User: The target is a corrinoid adenosyltransferase from Cloacibacillus, possibly just one domain of it. What site does this 76-residue minibinder cover?

Target sequence: MAKLVITTKGGDKGTTSLANGERVAKDDRRVELYGTVDECQAALGMARAFCDDEKTALDIYFIEDYLFGAMAYFAKCDYDEPDPAILENMSDRVKDALPDDTMAFVRPGDTKCGAALHLARTIARRAERAATPLFRDGEISEKSYRFLNRLSDVIYLLSLKVDADSKK

Starting binder: MDSDVEYAIDLFADYLGRKAAEELRELYKSDPEELIEFFEDLVDDLEEGNYRSRRFAKHFREYLSIIEDALKKRRR

Co-folded model of the target and the binder:
Amino acid sequence: MAKLVITTKGGDKGTTSLANGERVAKDDRRVELYGTVDECQAALGMARAFCDDEKTALDIYFIEDYLFGAMAYFAKCDYDEPDPAILENMSDRVKDALPDDTMAFVRPGDTKCGAALHLARTIARRAERAATPLFRDGEISEKSYRFLNRLSDVIYLLSLKVDADSKK
Amino acid sequence: MDSDVEYAIDLFADYLGRKAAEELRELYKSDPEELIEFFEDLVDDLEEGNYRSRRFAKHFREYLSIIEDALKKRRR
């Protein structure tokens, strides 16, 4: 029985252009998504390395570890779908701990940890943009898409907390 | 209440839901050993689960140790 499609560079160049083109584009979009989440996780790791507060470091580490499972899920491994509720709960807690006079428009760079968190936030927003075509095509759920939106929110709140704590 | 204990309870509440935080704080005040038993049972159940559950268990064991250390200091 002969194969109709060959899709690897390790073999002959017998890929079909229509099936290969659509499959390659979807594969590239998933790789772009979880690759961007991986980059966000790395930026969070840098932030944690600079973090002087043990409690904030626990928060960052939890997010890093949770993102490992999220990346595995987006890569189609047999992992549970990431749940935005845990990030929403964390965001509510961190927001409640902020001083009442915390400014919403703070320039990044007051602290090394805060700067790295702000960078991680922008990478999380890029991951959300990478997810948009997958969500639009029904390849990822609304729940997963919401998770990526909440990821940038919680990272932003942590950056505000870190910078506020440094001014004490 | 020890601020480290309050923080650890808040970390459990991120998982359990924000409403649980006050109930868990009240349980710590009235019967801290029962709270520890509740969290130990939760961690044991999670350790029997899938990969994500076991990662939660790892984090929660660290949070539980914060509470246990504070309780040991109280009993001195």

Reply: It covers a mostly helical surface, where target Tyr61, Phe62, Tyr66, Phe68 and Tyr79 lie among the charged Lys55, Asp59, Asp65, Asp80 and Arg93. The binder meets it mainly with helices 1 and 4. All structures and binding outcomes here are computed, not measured.

User: Binder Glu62, in helix 4, grazes target Leu58. What is the expected outcome of proline in its place?

Reply: Probably diminished binding, with no reliable placement on the target. Proline lacks a backbone amide hydrogen and may disrupt the helix.

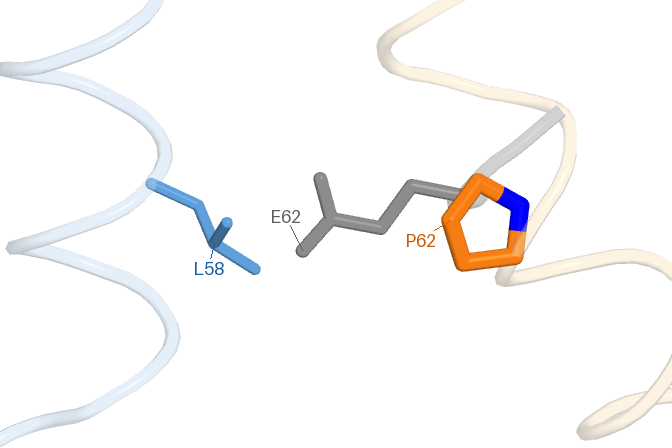
Proline in place of Glu62 near target Leu58, with the old side chain gray, the new one orange and the target's residues blue. Here and below, any dashes link polar atoms that lie close in one sampled model; some don't hold up in repeat predictions, and the text doesn't count them.

User: Binder Asp14, in helix 1, lies against target Asn89 and Met90, hydrogen-bonds to Asn89 through its backbone and forms a salt bridge with Arg93. It also sits near the like-charged target Asp59. How does methionine in its place look?

Reply: Very poor; predicted binding deteriorates sharply, and the complex is uncertain. Losing the salt bridge probably outweighs any relief from repulsion.

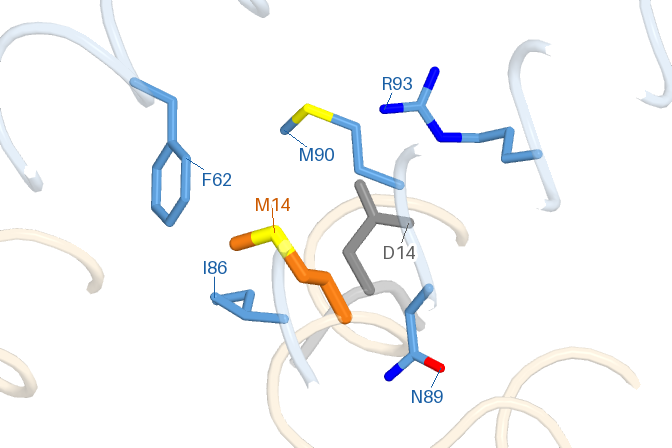
Methionine in place of Asp14, overlaid on the earlier pose beside target Asn89, Met90 and Arg93.

User: Binder Leu11, in helix 1, only brushes target Leu58, Asp59 and Arg93. Is glycine in its place likely to strengthen binding?

Reply: No, it probably weakens it. No clear binding mode emerges, perhaps because glycine loosens the helix and removes hydrophobic bulk.

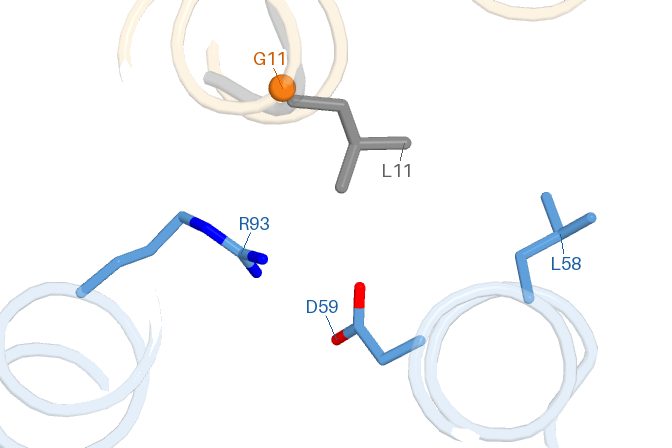
Glycine in place of Leu11, near target Leu58, Asp59 and Arg93.

User: Binder Ile66, in helix 4, scarcely reaches target Leu58. What should I expect from methionine in its place?

Reply: Probably improved binding, making this design the baseline. Met66 has no consistent target contact, so the contacts leave the gain unexplained.

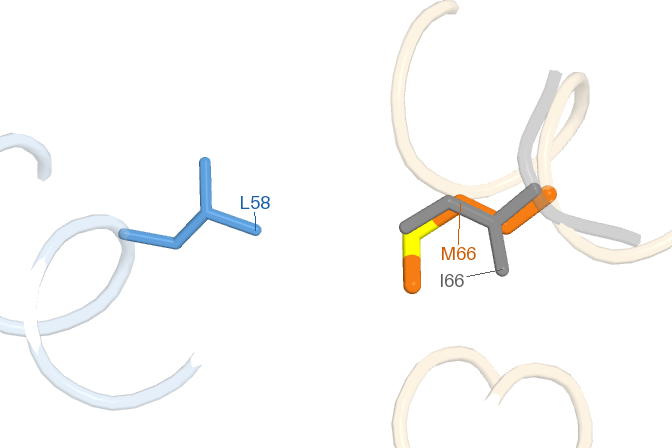
Methionine in place of Ile66, near target Leu58.

User: On this baseline, binder Asp14 still pairs with target Arg93. How does methionine in its place look now?

Reply: Poor again, with much weaker predicted binding and no settled placement. Binder Met66 apparently cannot compensate for the missing charge.

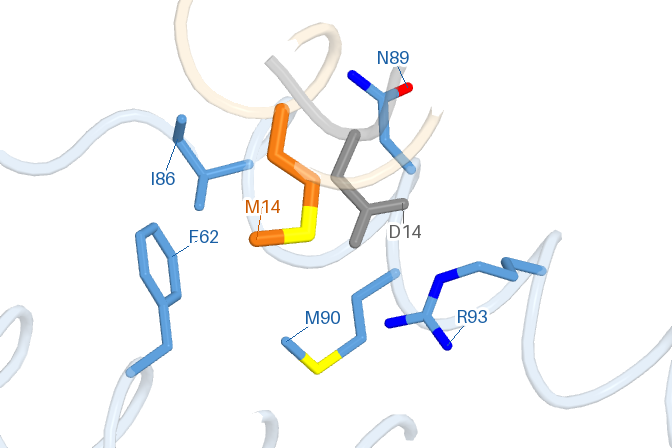
Methionine in place of Asp14, near target Asn89, Met90 and Arg93.

User: Binder His59, in helix 4, rests against target Tyr61, Phe62 and Asp65, hydrogen-bonding to the last. Is phenylalanine in its place likely to help?

Reply: No, it probably weakens binding greatly, and the pose is unreliable. Phenylalanine keeps a ring but cannot make that hydrogen bond, a plausible cause.

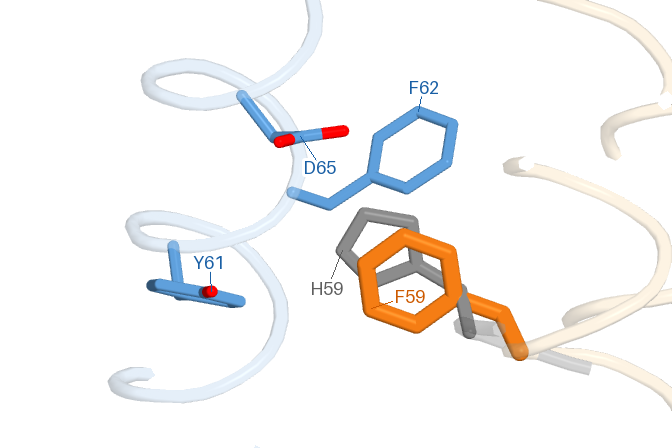
Phenylalanine in place of His59, near target Tyr61, Phe62 and Asp65.

User: Binder Asp10, in helix 1, leans on target Arg93. What is expected from glutamate in its place, together with methionine in place of Asp14 and phenylalanine in place of His59, the partners of target Arg93 and Asp65?

Reply: Probably greatly diminished binding, with no dependable complex. The latter two substitutions each do badly alone, so this says little about glutamate.

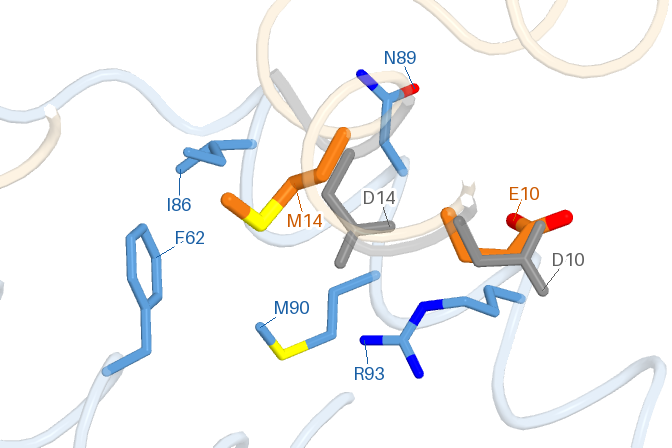
Methionine in place of Asp14 and glutamate in place of Asp10, overlaid on the earlier pose near target Asn89, Met90 and Arg93.

User: Binder Tyr15, in helix 1, lightly touches target Ile86. How does phenylalanine in its place look?

Reply: Unremarkable, with predicted binding about unchanged, so the baseline keeps tyrosine. Phe15 makes no persistent target contact, and the hydroxyl seems to matter little.

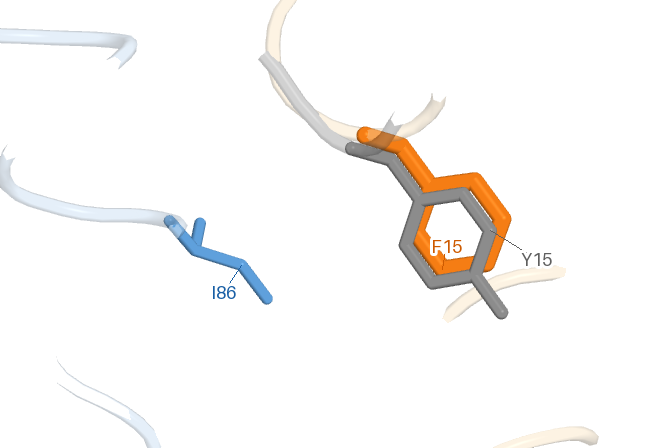
Phenylalanine in place of Tyr15, near target Ile86.

User: Binder Arg52, in helix 4, lies against target Tyr66 and Asp80 and hydrogen-bonds to the backbone of Asp80 and Glu81. Is methionine in its place likely to help, alongside glutamate in place of Asp10 and phenylalanine in place of His59?

Reply: No, the combination probably weakens binding severely, leaving its geometry uncertain. Binder Phe59 could account for that alone, and the other effects cannot be separated.

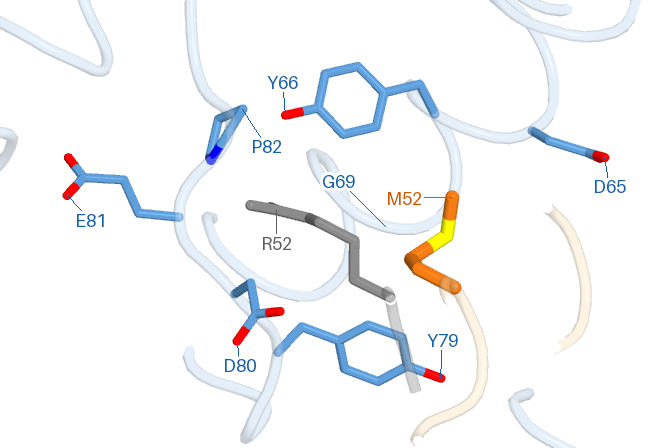
Methionine in place of Arg52, near target Tyr66, Tyr79, Asp80 and Glu81.

User: Binder Arg18, in helix 2, contacts target Asn89, Asp92 and the similarly charged Arg93. What is the expected outcome of asparagine in its place?

Reply: Probably diminished binding. Asn18 reaches only target Asn89, suggesting that arginine's length is worth the charge repulsion.

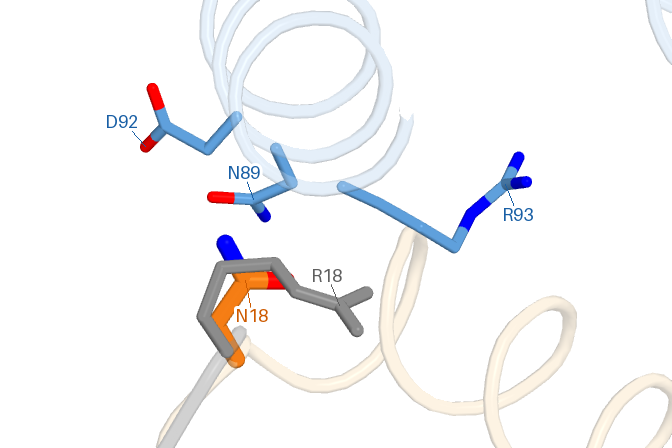
Asparagine in place of Arg18, near target Asn89, Asp92 and Arg93.

User: How does glutamate in place of binder Asp10, beside target Arg93, look by itself?

Reply: Promising: predicted binding improves, and Glu10 joins Met66 in the baseline. It still contacts target Arg93, while binder Ser3 loses a hydrogen bond to target Lys55. The longer acid may suit the arginine better, though the contacts show no clear gain.

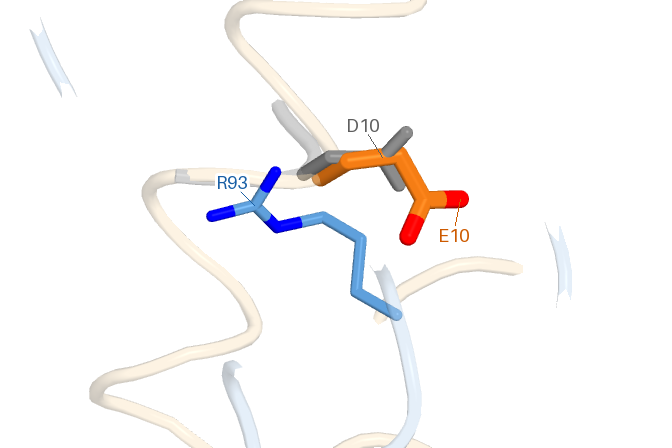
Glutamate in place of Asp10, near target Arg93.

User: Is isoleucine in place of binder Arg52, which touches target Tyr66 and bonds to the Asp80 and Glu81 backbone, likely to strengthen binding?

Reply: No, it probably weakens it greatly. Ile52 meets target Tyr66, Gly69 and Tyr79, and binder Arg18 loses contact with target Asp92. This branched side chain may fit too poorly to repay the lost hydrogen bonds.

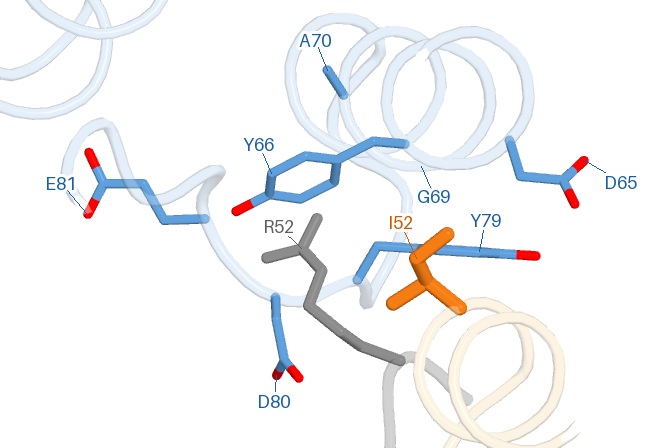
Isoleucine in place of Arg52, near target Tyr66, Gly69, Tyr79 and Asp80.

User: What should I expect from tyrosine in place of binder His59, the hydrogen-bond partner of target Asp65?

Reply: Probably much weaker binding, without a credible pose. Both larger rings fare badly, suggesting that histidine's compact size and polar nitrogens suit this spot.

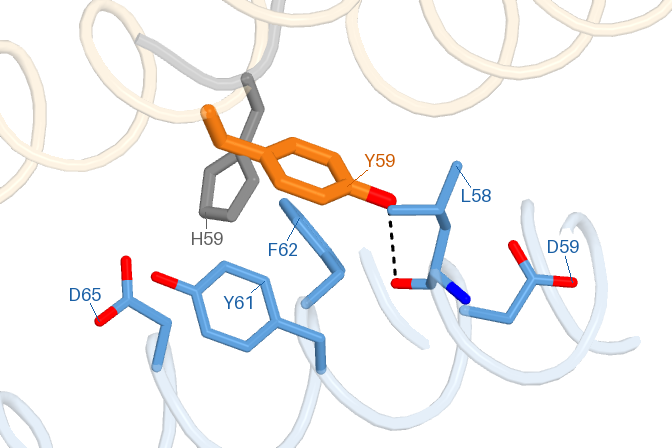
Tyrosine in place of His59, near target Tyr61, Phe62 and Asp65.

User: With binder Glu10 now beside target Arg93, how does methionine look in place of Asp14, that arginine's salt-bridge partner?

Reply: Very poor; modelled binding falls steeply and placement is again uncertain. The nearby glutamate apparently cannot take over.

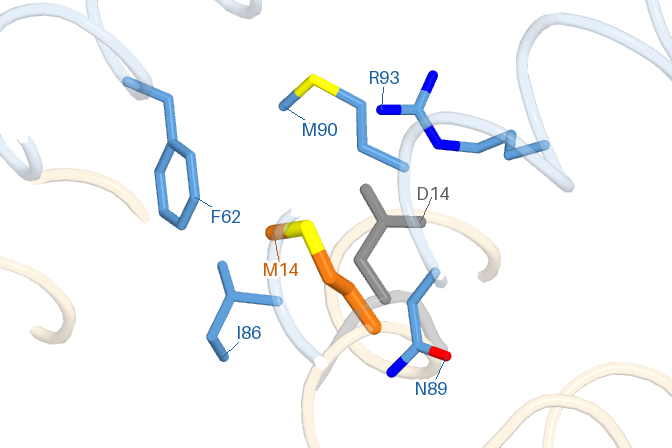
Methionine in place of Asp14, with target Phe62, Ile86, Asn89, Met90 and Arg93.

User: In binder helix 4, Tyr51 rests on target Phe68 and Tyr79, Arg52 engages target Tyr66, Asp80 and Glu81, and Tyr63 skims target Phe62. Is proline in place of Tyr51, with methionine in place of both Arg52 and Tyr63, likely to strengthen binding?

Reply: Yes, likely by a large margin, and all three enter the baseline. Pro51 contacts target Asp78 and Tyr79, Met52 lies against target Tyr66, Gly69 and Tyr79, and Met63 grazes target Leu58. Binder Tyr7 gains packing against target Leu58 and Asp59, and its hydrogen bond to the target backbone shifts from Lys55 to Asp59.

Proline may be welcome at the start of a helix, and flexible methionine may fit where isoleucine struggles. However, those two hydrophobic replacements for Arg52 touch the same residues, and no single substitution can take the credit.

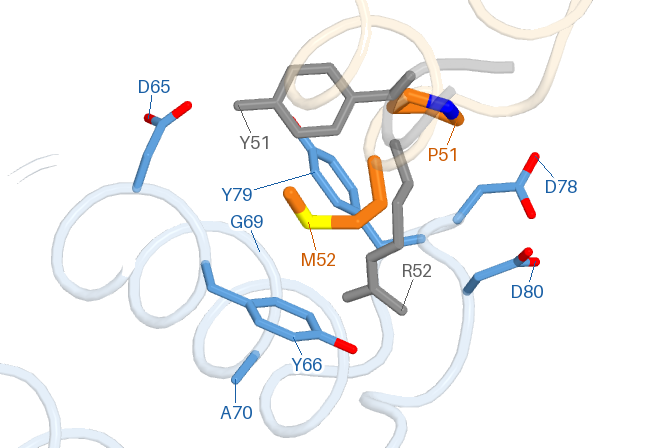
Methionine in place of Arg52 and proline in place of Tyr51, near target Tyr66, Gly69, Asp78 and Tyr79.

User: Binder Arg55, in helix 4, forms a salt bridge with target Asp65 and lies along Phe68 and Tyr79. What is expected from lysine in its place, plus arginine in place of Tyr7 and histidine in place of Arg18, which contact target Asp59 and Arg93 respectively?

Reply: Probably greatly diminished binding, with no trustworthy arrangement. Lysine preserves the charge, but three contact points change together, so the cause is unclear.

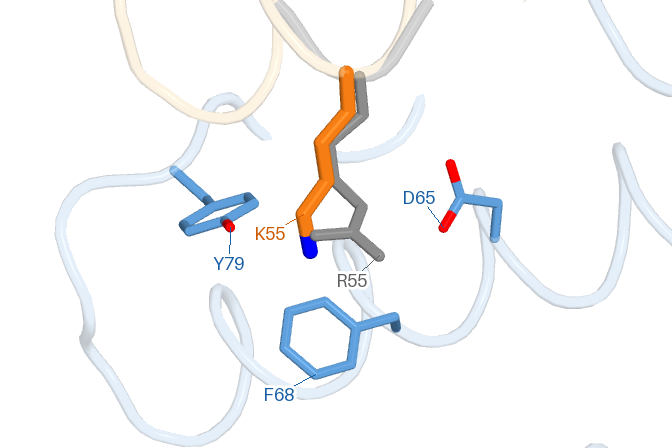
Lysine in place of Arg55, overlaid on the earlier pose near target Asp65, Phe68 and Tyr79.

User: How does aspartate in place of binder Arg55, opposite target Asp65, look alone?

Reply: Very poor; computed binding deteriorates sharply and no convincing complex forms. The short acid probably turns attraction into repulsion and gives up the aromatic contacts.

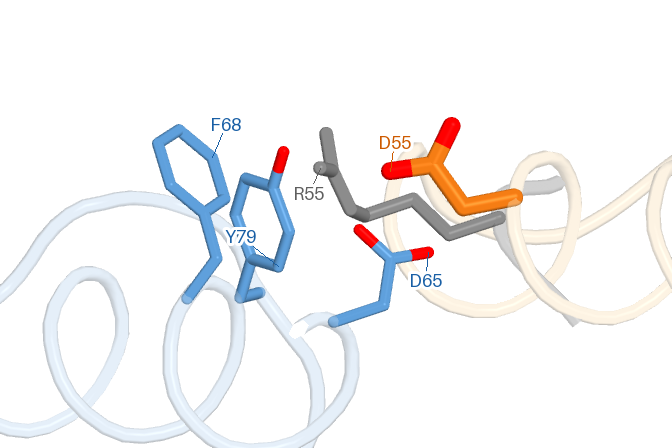
Aspartate in place of Arg55, overlaid on the earlier pose near target Asp65, Phe68 and Tyr79.

User: Which design comes out best overall?

Reply: The one carrying Glu10, Pro51, Met52, Met63 and Met66. It is predicted to bind far better than the start, with a confidently modelled interface.

Final binder: MDSDVEYAIELFADYLGRKAAEELRELYKSDPEELIEFFEDLVDDLEEGNPMSRRFAKHFREMLSMIEDALKKRRR

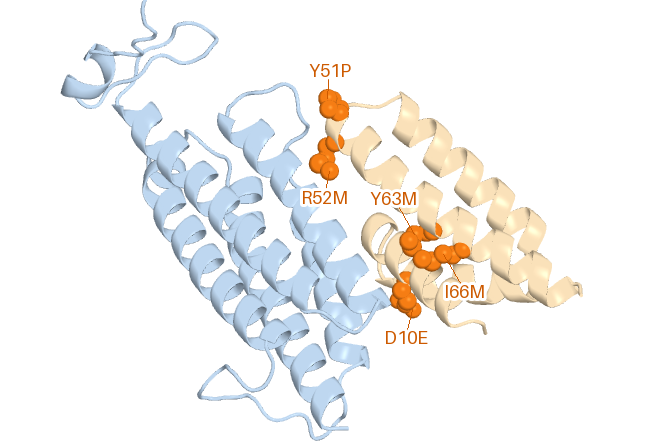
The final complex, with the target pale blue, the binder pale orange and side chains that differ from the start as orange spheres.

User: What does this target want from a binder?

Reply: On helix 1, the predictions favor acids facing the target's positive charges: Glu10 and Asp14 by target Arg93, and Asp4, never varied, by target Lys55. Binder Tyr7 supplies packing and hydrogen bonds at target Asp59, while the long Arg18 reaches over from helix 2.

On helix 4, they favor a positive Arg55 and a compact, polar His59 around target Asp65. Hydrophobic side chains cover the target's aromatic patch: the unvaried Phe56, plus Pro51 and Met52, supported only as a set with Met63. Methionine is also preferred at binder position 66, despite lacking steady contact.

Within the binder, the predictions argue against methionine at 14, larger rings at 59, charge reversal at 55, isoleucine at 52, shortening Arg18 to asparagine, and helix breakers at 11 or 62.